The target is PqqD, the pyrroloquinoline quinone biosynthesis peptide chaperone from Polyangiaceae.

Target sequence: MIDGASVLRLGARVRLRHDPARGAFVLLAPERVLLLDSIAATILQSCDGQTSVDTMTNKLAETFAGERERIRADVMTLLQDLADKGLVVT

Starting nanobody, numbered sequentially: QVQLQESGGGLVQAGGSLRLSCAASGNTSSNFIMGWYRQAPGKEREFVAAIWKFGLTDYADSVKGRFTISRDNAKNTVYLQMNSLKPEDTAVYYCASGLNDYWGQGTQVTVSS

Computed backbone of the complex, before any changes:
């Protein structure tokens, strides 16, 4: 279970890559190519094995308008979904 | 399985407005992110807007200030209000959910000059 102190990294066979043709980041995994919006890309760029959920939430709050606790809820929802799929790991 | 049904496309004059809807049904566990993408003939599908369950939104630079995404979580429906439409907005608009795991069939938007 992920919490605010959790530090995450991409799964071993998962890559984050910018696709200039689409003007977007993609998440590459063995059986999936996922096109990302900029919020998801920002979150996944922070999955570097050194940044906690609370730290990335604070950075998103500086970049995107919104209440911090709502931003944290969106971050946690995405990261838990990806962890359940093995695309990010603690 | 989630099913995504777009509606609201059509023909409109430049400067006009349209409102697209995307209703999600079935297994909606992926709808914590909902978004719109578009594809013009001969081009790659491109990002338009996304809205997250707890309120984060994002827009492509080309539509900022003209398009507004919103959602009704109780109805599992996302909306795209498109104002000040330009001929370059002409495309098939697709609804997507999750990290774009699921896609609707698309709705045509045609903006005449």
């Amino acid at each position: 279970m992920i919490d605010g102190a959790s530090v995450l990294r991409l799964g071993a066979r998962v890559r984050l890559r910018h696709d200039p043709a689409r003007g977007a980041f993609v998440l590459l995994a063995p059986e999936r190519v996922l096109l990302l919006d900029s919020i998801a890309a920002t979150i996944l760029q922070s999955c570097d094995g050194q940044t906690s959920v609370d730290t990335m939430t604070n950075k998103l709050a500086e970049t995107f308008a919104g209440e911090r606790e709502r931003i944290r809820a969106d971050v946690m929802t995405l990261l838990q979904d990806l962890a359940d799929k093995g695309l990010v790991v603690t | 399985q989630v099913q995504l049904q777009e509606s609201g496309g059509g023909l409109v004059q430049a400067g006009g407005s349209l409102r697209l809807s995307c209703a999600a049904s079935g297994n909606t566990s992926s709808n914590f992110i909902m978004g719109w993408y578009r594809q013009a003939p001969g081009k790659e599908r491109e990002f338009v807007a996304a809205i997250w369950k707890f309120g984060l939104t994002d827009y492509a630079d080309s539509v900022k200030g003209r398009f507004t995404i919103s959602r009704d979580n109780a109805k599992n429906t996302v909306y795209l209000q498109m104002n000040s439409l330009k001929p370059e907005d002409t495309a098939v608009y697709y609804c997507a959910s999750g990290l774009n795991d699921y896609w609707g069939q698309g709705t045509q938007v045609t903006v005449s000059s």

All structures, and all judgments of whether binding rises, falls or holds, are computed rather than measured.

Q: Binder W52 hydrogen-bonds to target D37 and lies against I39, A40, I43, D74 and L78, while binder G55 makes a backbone bond to target D74. Both sit in CDR2. What is the verdict on W to Y at position 52 with G to A at position 55?

A: Beneficial, by prediction, so this becomes the working design. Y52 keeps the bond to target D37 and adds one to the A40 backbone, while A55 gains contact with target R70 and I71. Either the hydroxyl or the methyl could be responsible.

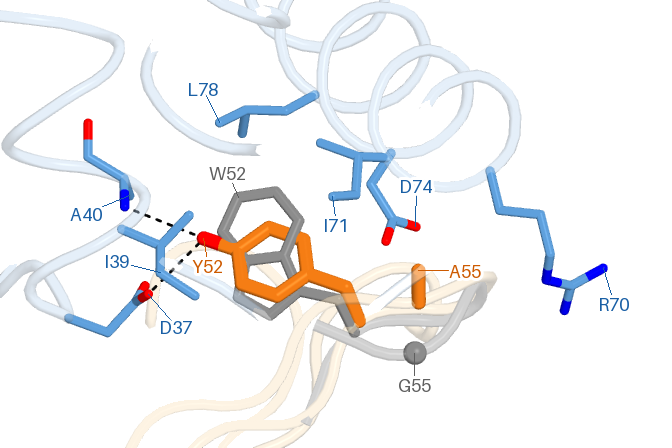
Mutations at 52 and 55 near target D37, A40, R70 and I71, with old side chains gray, new ones orange and target residues blue. In every panel, a dashed line is a polar contact in that particular model; the discussion ignores those that don't recur across predictions.

Q: Binder F32, in CDR1, rests on target T77, L78 and D81, and Y52 bonds to target D37 and A40. How does F to T at position 32 with Y to F at position 52 compare with the working design?

A: It falls short in predicted affinity. T32 reaches only target T77, and F52, lacking a hydroxyl, loses both hydrogen bonds. Either loss could matter.

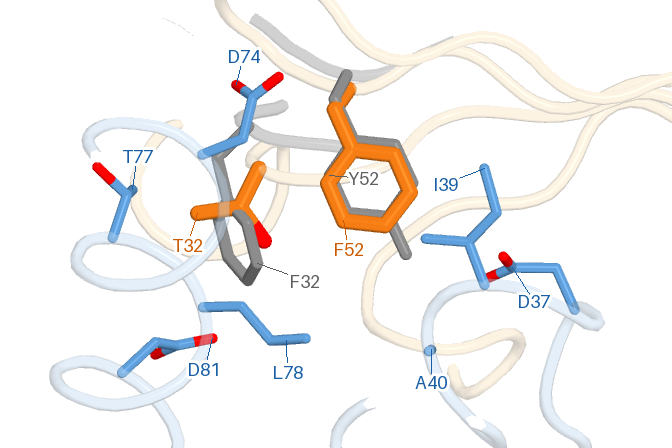
Y to F at 52 and F to T at 32, with target D37, A40, T77 and D81.

Q: Binder L56, in CDR2, contacts target I39, F64, I71 and D74, and N100, in CDR3, bonds to the target L35 backbone. Is L to I at position 56 with N to Y at position 100 a downgrade?

A: Yes, a predicted downgrade. I56 misses target F64, and Y100 trades the L35 bond for one to target D37. Isoleucine's earlier branching may fit this hydrophobic patch less well.

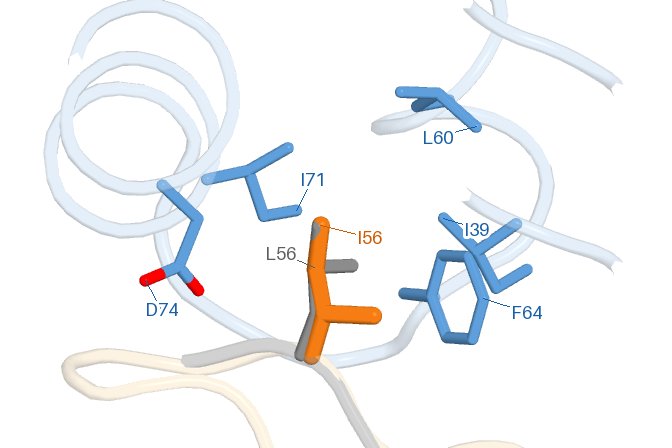
L to I at 56, with target I39, F64 and I71.

Q: From those same contacts, which direction does binding move with L to S at position 56 and N to D at position 100?

A: Sharply downward, in the model. S56 bonds to target D74 but abandons the hydrophobic patch, and D100 exchanges the L35 bond for contact with target L34. A polar bond seems a poor substitute for leucine's buried surface.

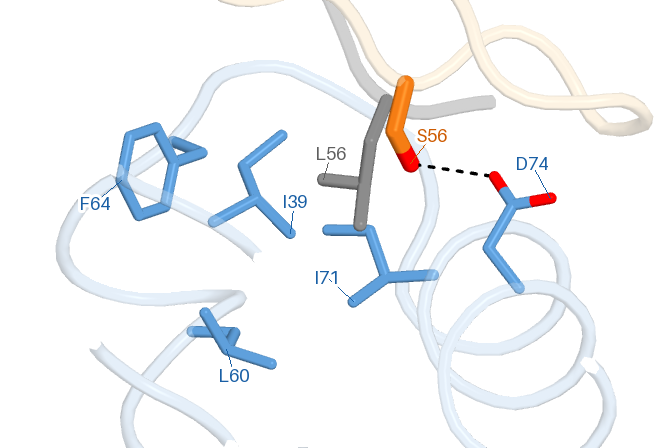
L to S at 56, with target I39, I71 and D74.

Q: Binder F32 covers target T77, L78 and D81, and N100 bonds to target L35. Would F to Y at position 32 with N to A at position 100 leave binding unaffected?

A: Yes, essentially unaffected in the prediction, and the working design stays. Y32 keeps its neighbors and adds a bond to target D81, while A100 only grazes the target. The N100 bond looks dispensable, unless the two effects cancel.

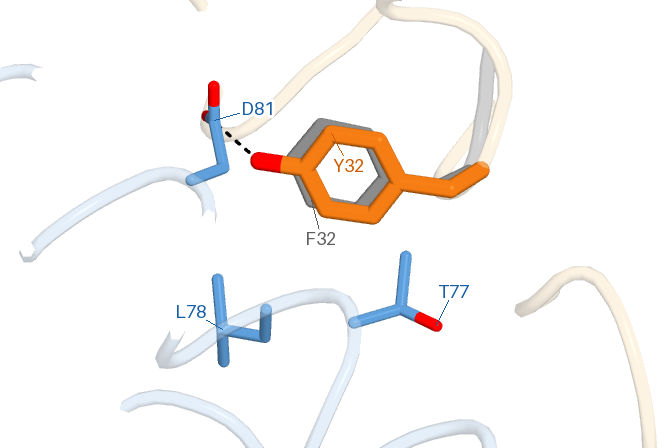
F to Y at 32, with target T77, L78 and D81.

Q: Binder Y52 bonds to target D37 and A40, and F54, in CDR2, lies on target R70, A73 and D74. Is Y to E at position 52 with F to Y at position 54 likely to make the binder stickier?

A: No, it is predicted to be far less sticky. No reliable binding arrangement emerges, so contacts cannot explain the result. Glutamate between target D37 and D74 would plausibly be repelled.

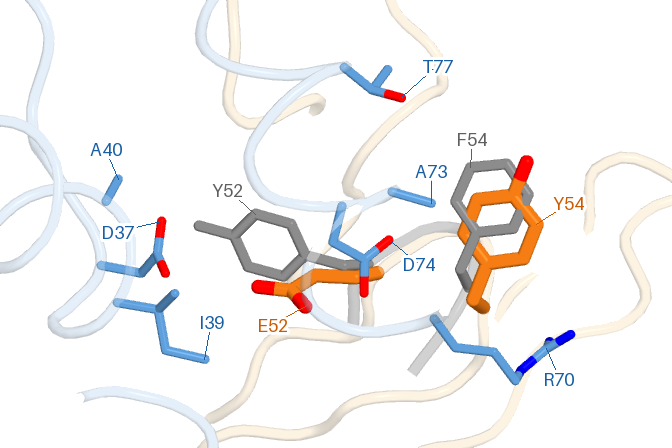
Y to E at 52 and F to Y at 54, overlaid on the earlier pose with target D37, R70 and D74.

Q: Binder F54 covers target R70, A73 and D74, while D58, in CDR2, bonds to target S38 and touches I39. What is the verdict on F to H at position 54 with D to Y at position 58?

A: Strongly detrimental, as computed. H54 keeps the same contacts, while Y58 loses the bond and leans on target S38, I39 and F64. The lost bond or the more polar ring at 54 may be to blame.

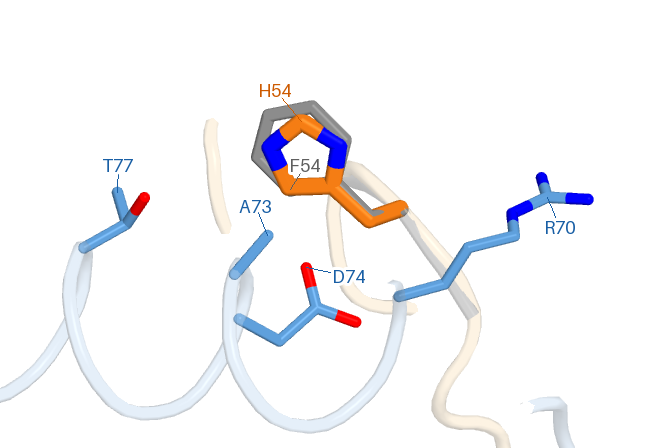
F to H at 54, with target R70, A73 and D74.

Q: Binder F32 meets target T77, L78 and D81, and L56 spans target I39, F64, I71 and D74. How does F to Y at position 32 with L to V at position 56 compare?

A: Its modelled affinity falls short. Y32 again bonds to target D81, but V56 retains only I39 and I71, and binder A55 loses its contacts. Since Y32 appears tolerated in round 5, the shorter valine is the likelier cause.

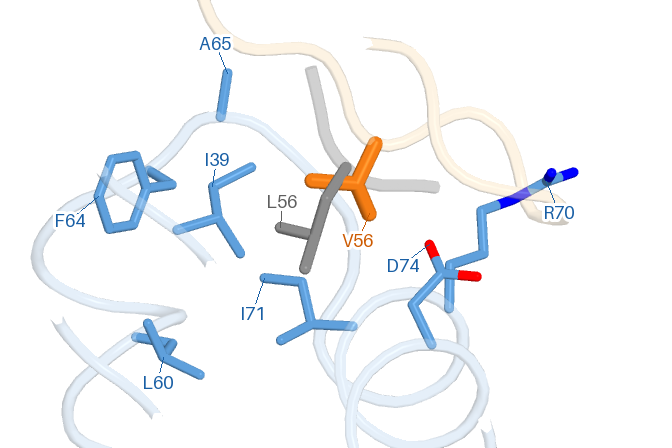
L to V at 56, with target I39, F64, I71 and D74.

Q: Binder I33, in CDR1, brushes target D37 and L78, while L99, in CDR3, nestles against target L34, L36, L78 and L82. Is I to V at position 33 with L to F at position 99 a downgrade?

A: No, a lateral move by prediction, and neither mutation is kept. V33 makes no lasting contact, F99 meets target L34, A40 and L78, and binder Y52 loses its A40 bond. This leucine-rich surface seems to accept either hydrophobic side chain.

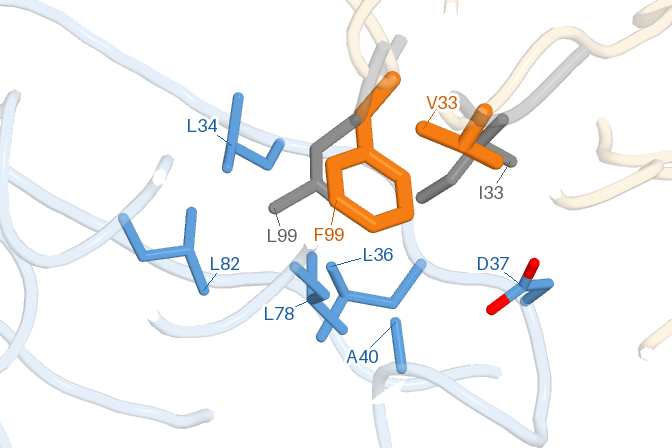
L to F at 99 and I to V at 33, with target L34, A40 and L78.

Q: Binder I33 skims target D37 and L78, and T57, in CDR2, skims target I39 and F64. Which way does binding move with I to M at position 33 and T to G at position 57?

A: Nowhere; predicted binding stays flat, and the working design stands. Both new residues remain at the fringe, which probably explains the tolerance.

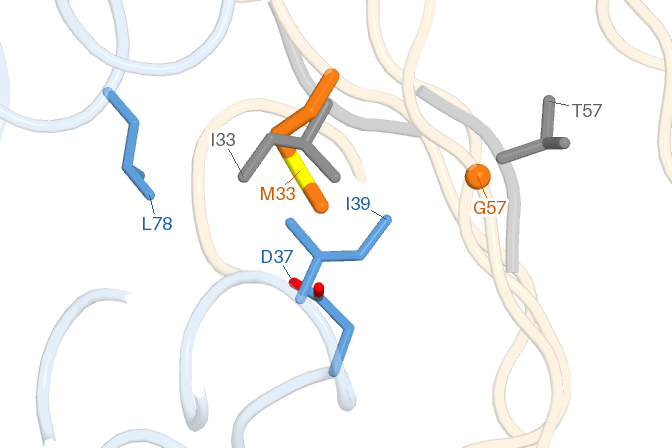
T to G at 57 and I to M at 33, with target D37, I39 and L78.

Q: Binder Y52 bonds to target D37 and A40, and F54 rests on target R70, A73 and D74. Would Y to N at position 52 with F to W at position 54 leave binding unaffected?

A: No, predicted binding drops steeply. The model cannot place the binder with confidence, so any reason is a guess: asparagine may be too short, or tryptophan too bulky.

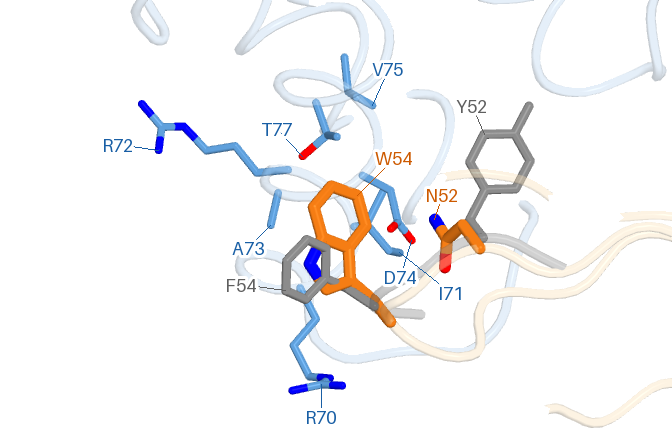
F to W at 54 and Y to N at 52, overlaid on the earlier pose with target R70, A73 and D74.

Q: Binder A50, in CDR2, touches target D37, and L56 sits against target I39, F64, I71 and D74. Is A to R at position 50 with L to E at position 56 likely to make the binder stickier?

A: No, far less sticky is the expectation, and no dependable pose is found. Arginine could in principle pair with target D37, but may not fit, while glutamate would bring negative charge into a hydrophobic patch beside D74.

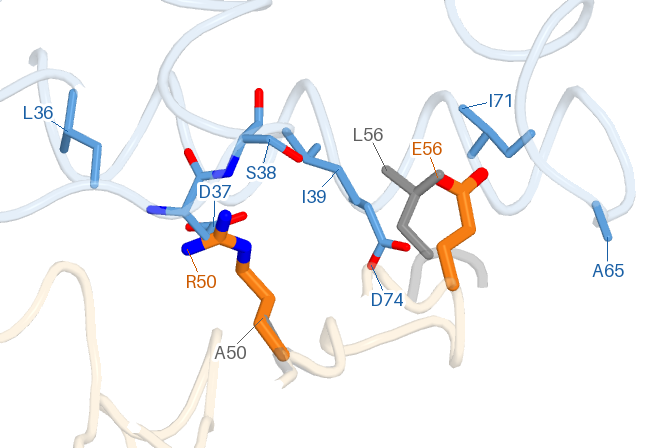
L to E at 56 and A to R at 50, overlaid on the earlier pose with target D37, I39, I71 and D74.

Q: Binder I33 is only lightly engaged with target D37 and L78, whereas Y52 bonds to target D37 and A40. What is the verdict on I to M at position 33 with Y to T at position 52?

A: Detrimental, in the model. M33 now meets target D37 and I39. T52 bonds to target D74 in place of tyrosine's partners, and binder L56 loses its hold on D74. As M33 appears harmless in round 10, losing tyrosine probably explains the decline.

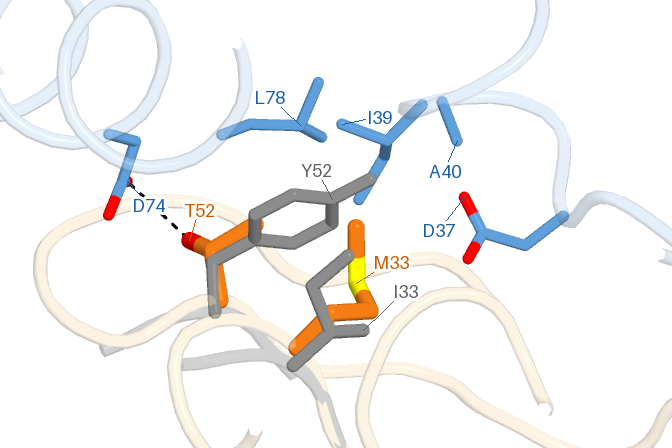
Y to T at 52 and I to M at 33, with target D37, I39, A40 and D74.

Q: Binder A50 touches target D37, and L99 contacts target L34, L36, L78 and L82. How does A to L at position 50 with L to F at position 99 compare?

A: It outperforms the working design in predicted affinity and replaces it. Both positions keep their partners, although binder framework residues Y37 and E44 let go of target L35 and R22. The contacts do not explain the gain, but larger side chains may fill the space better. F99 brings no gain in round 9, hinting that L50 contributes.

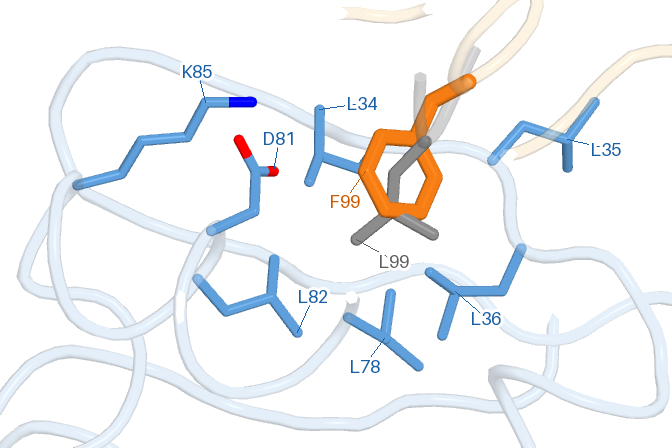
L to F at 99, with target L34, L36, L78 and L82.

Q: Binder T57 grazes target I39 and F64, and D101, in CDR3, has no consistent partner. Is T to I at position 57 with D to T at position 101 a downgrade?

A: No, the prediction is essentially level, and neither mutation is adopted. I57 stays peripheral and T101 stays unengaged, so their chemistry probably matters little.

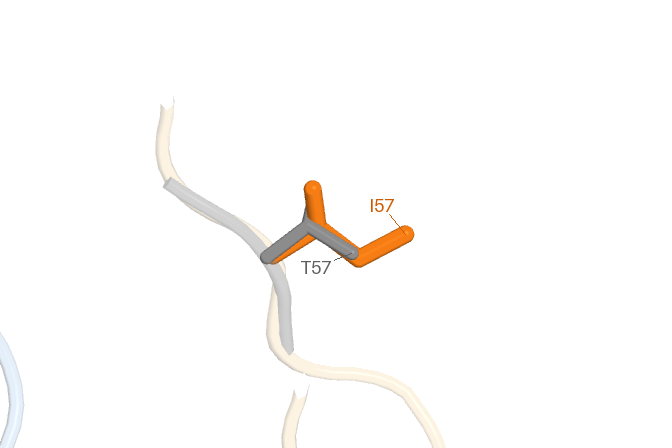
T to I at 57, with no target residue close enough to draw.

Q: Binder F32 lies on target T77, L78 and D81, and L50 on target D37. Which direction does binding move with F to Y at position 32 and L to A at position 50?

A: Downward, as computed. Y32 bonds to target D81 but loses L78, while A50 still touches target D37. Given the earlier tolerance of Y32, this again suggests that bulk at 50 helps, though neither mutation is isolated.

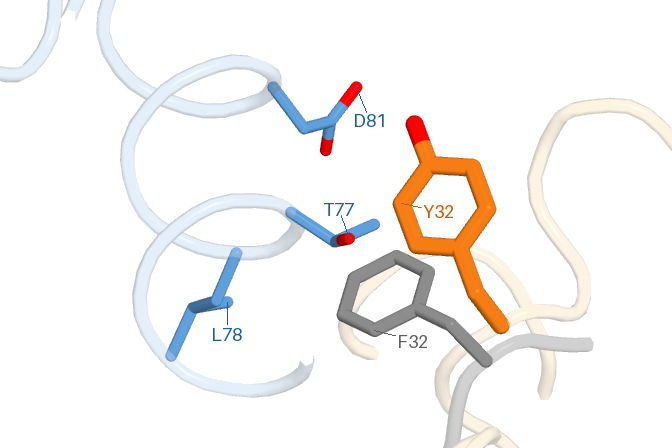
F to Y at 32, with target T77, L78 and D81.

Q: Binder F54 covers target R70, A73 and D74, and F99 covers target L34, L36, L78 and L82. Would F to S at position 54 with F to I at position 99 leave binding unaffected?

A: No, modelled binding falls sharply. S54 keeps its backbone bonds but rests only on target R70, I99 misses target L36, and binder K53 loses its bond to target D74. A new salt bridge from binder D101 to target K85 apparently cannot offset the lost packing.

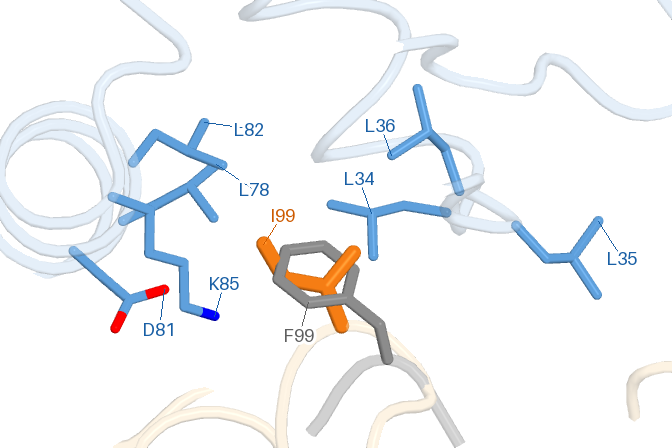
F to I at 99, with target L34, L36, L78 and L82.

The best design comes from round 14 and carries A to L at position 50, W to Y at position 52, G to A at position 55 and L to F at position 99. It is predicted to bind far better than the start, with a confidently modelled interface.

Final sequence: QVQLQESGGGLVQAGGSLRLSCAASGNTSSNFIMGWYRQAPGKEREFVALIYKFALTDYADSVKGRFTISRDNAKNTVYLQMNSLKPEDTAVYYCASGFNDYWGQGTQVTVSS

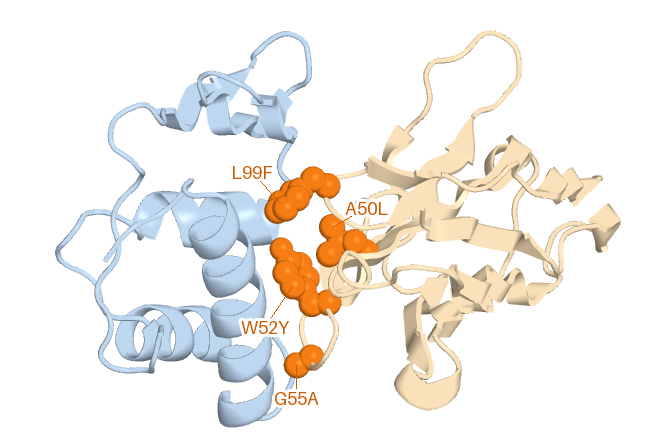
The final complex, target pale blue and binder pale orange, with side chains that differ from the start as orange spheres.

The predictions favor an interface led by CDR2, with the backbone of binder residues 53 to 56 hydrogen-bonding to target D74. Around that anchor, they favor tyrosine at 52 to bond with target D37 and A40, phenylalanine at 54 and alanine at 55 against the R70 helix, and leucine at 56 to reach I39, F64 and I71. Leucine at 50 appears useful beside target D37, as does aspartate at 58 for target S38.

Beyond CDR2, the models favor a ring at binder position 32 over target T77, L78 and D81, and phenylalanine or leucine at 99 against the target's leucine cluster. Binder positions 33, 57 and 101 look permissive. Because the mutations come in pairs, individual roles remain inferences, but the predictions argue against acidic residues at 52 or 56, replacing leucine at 56 or phenylalanine at 54, and trading hydrophobic coverage for small polar side chains.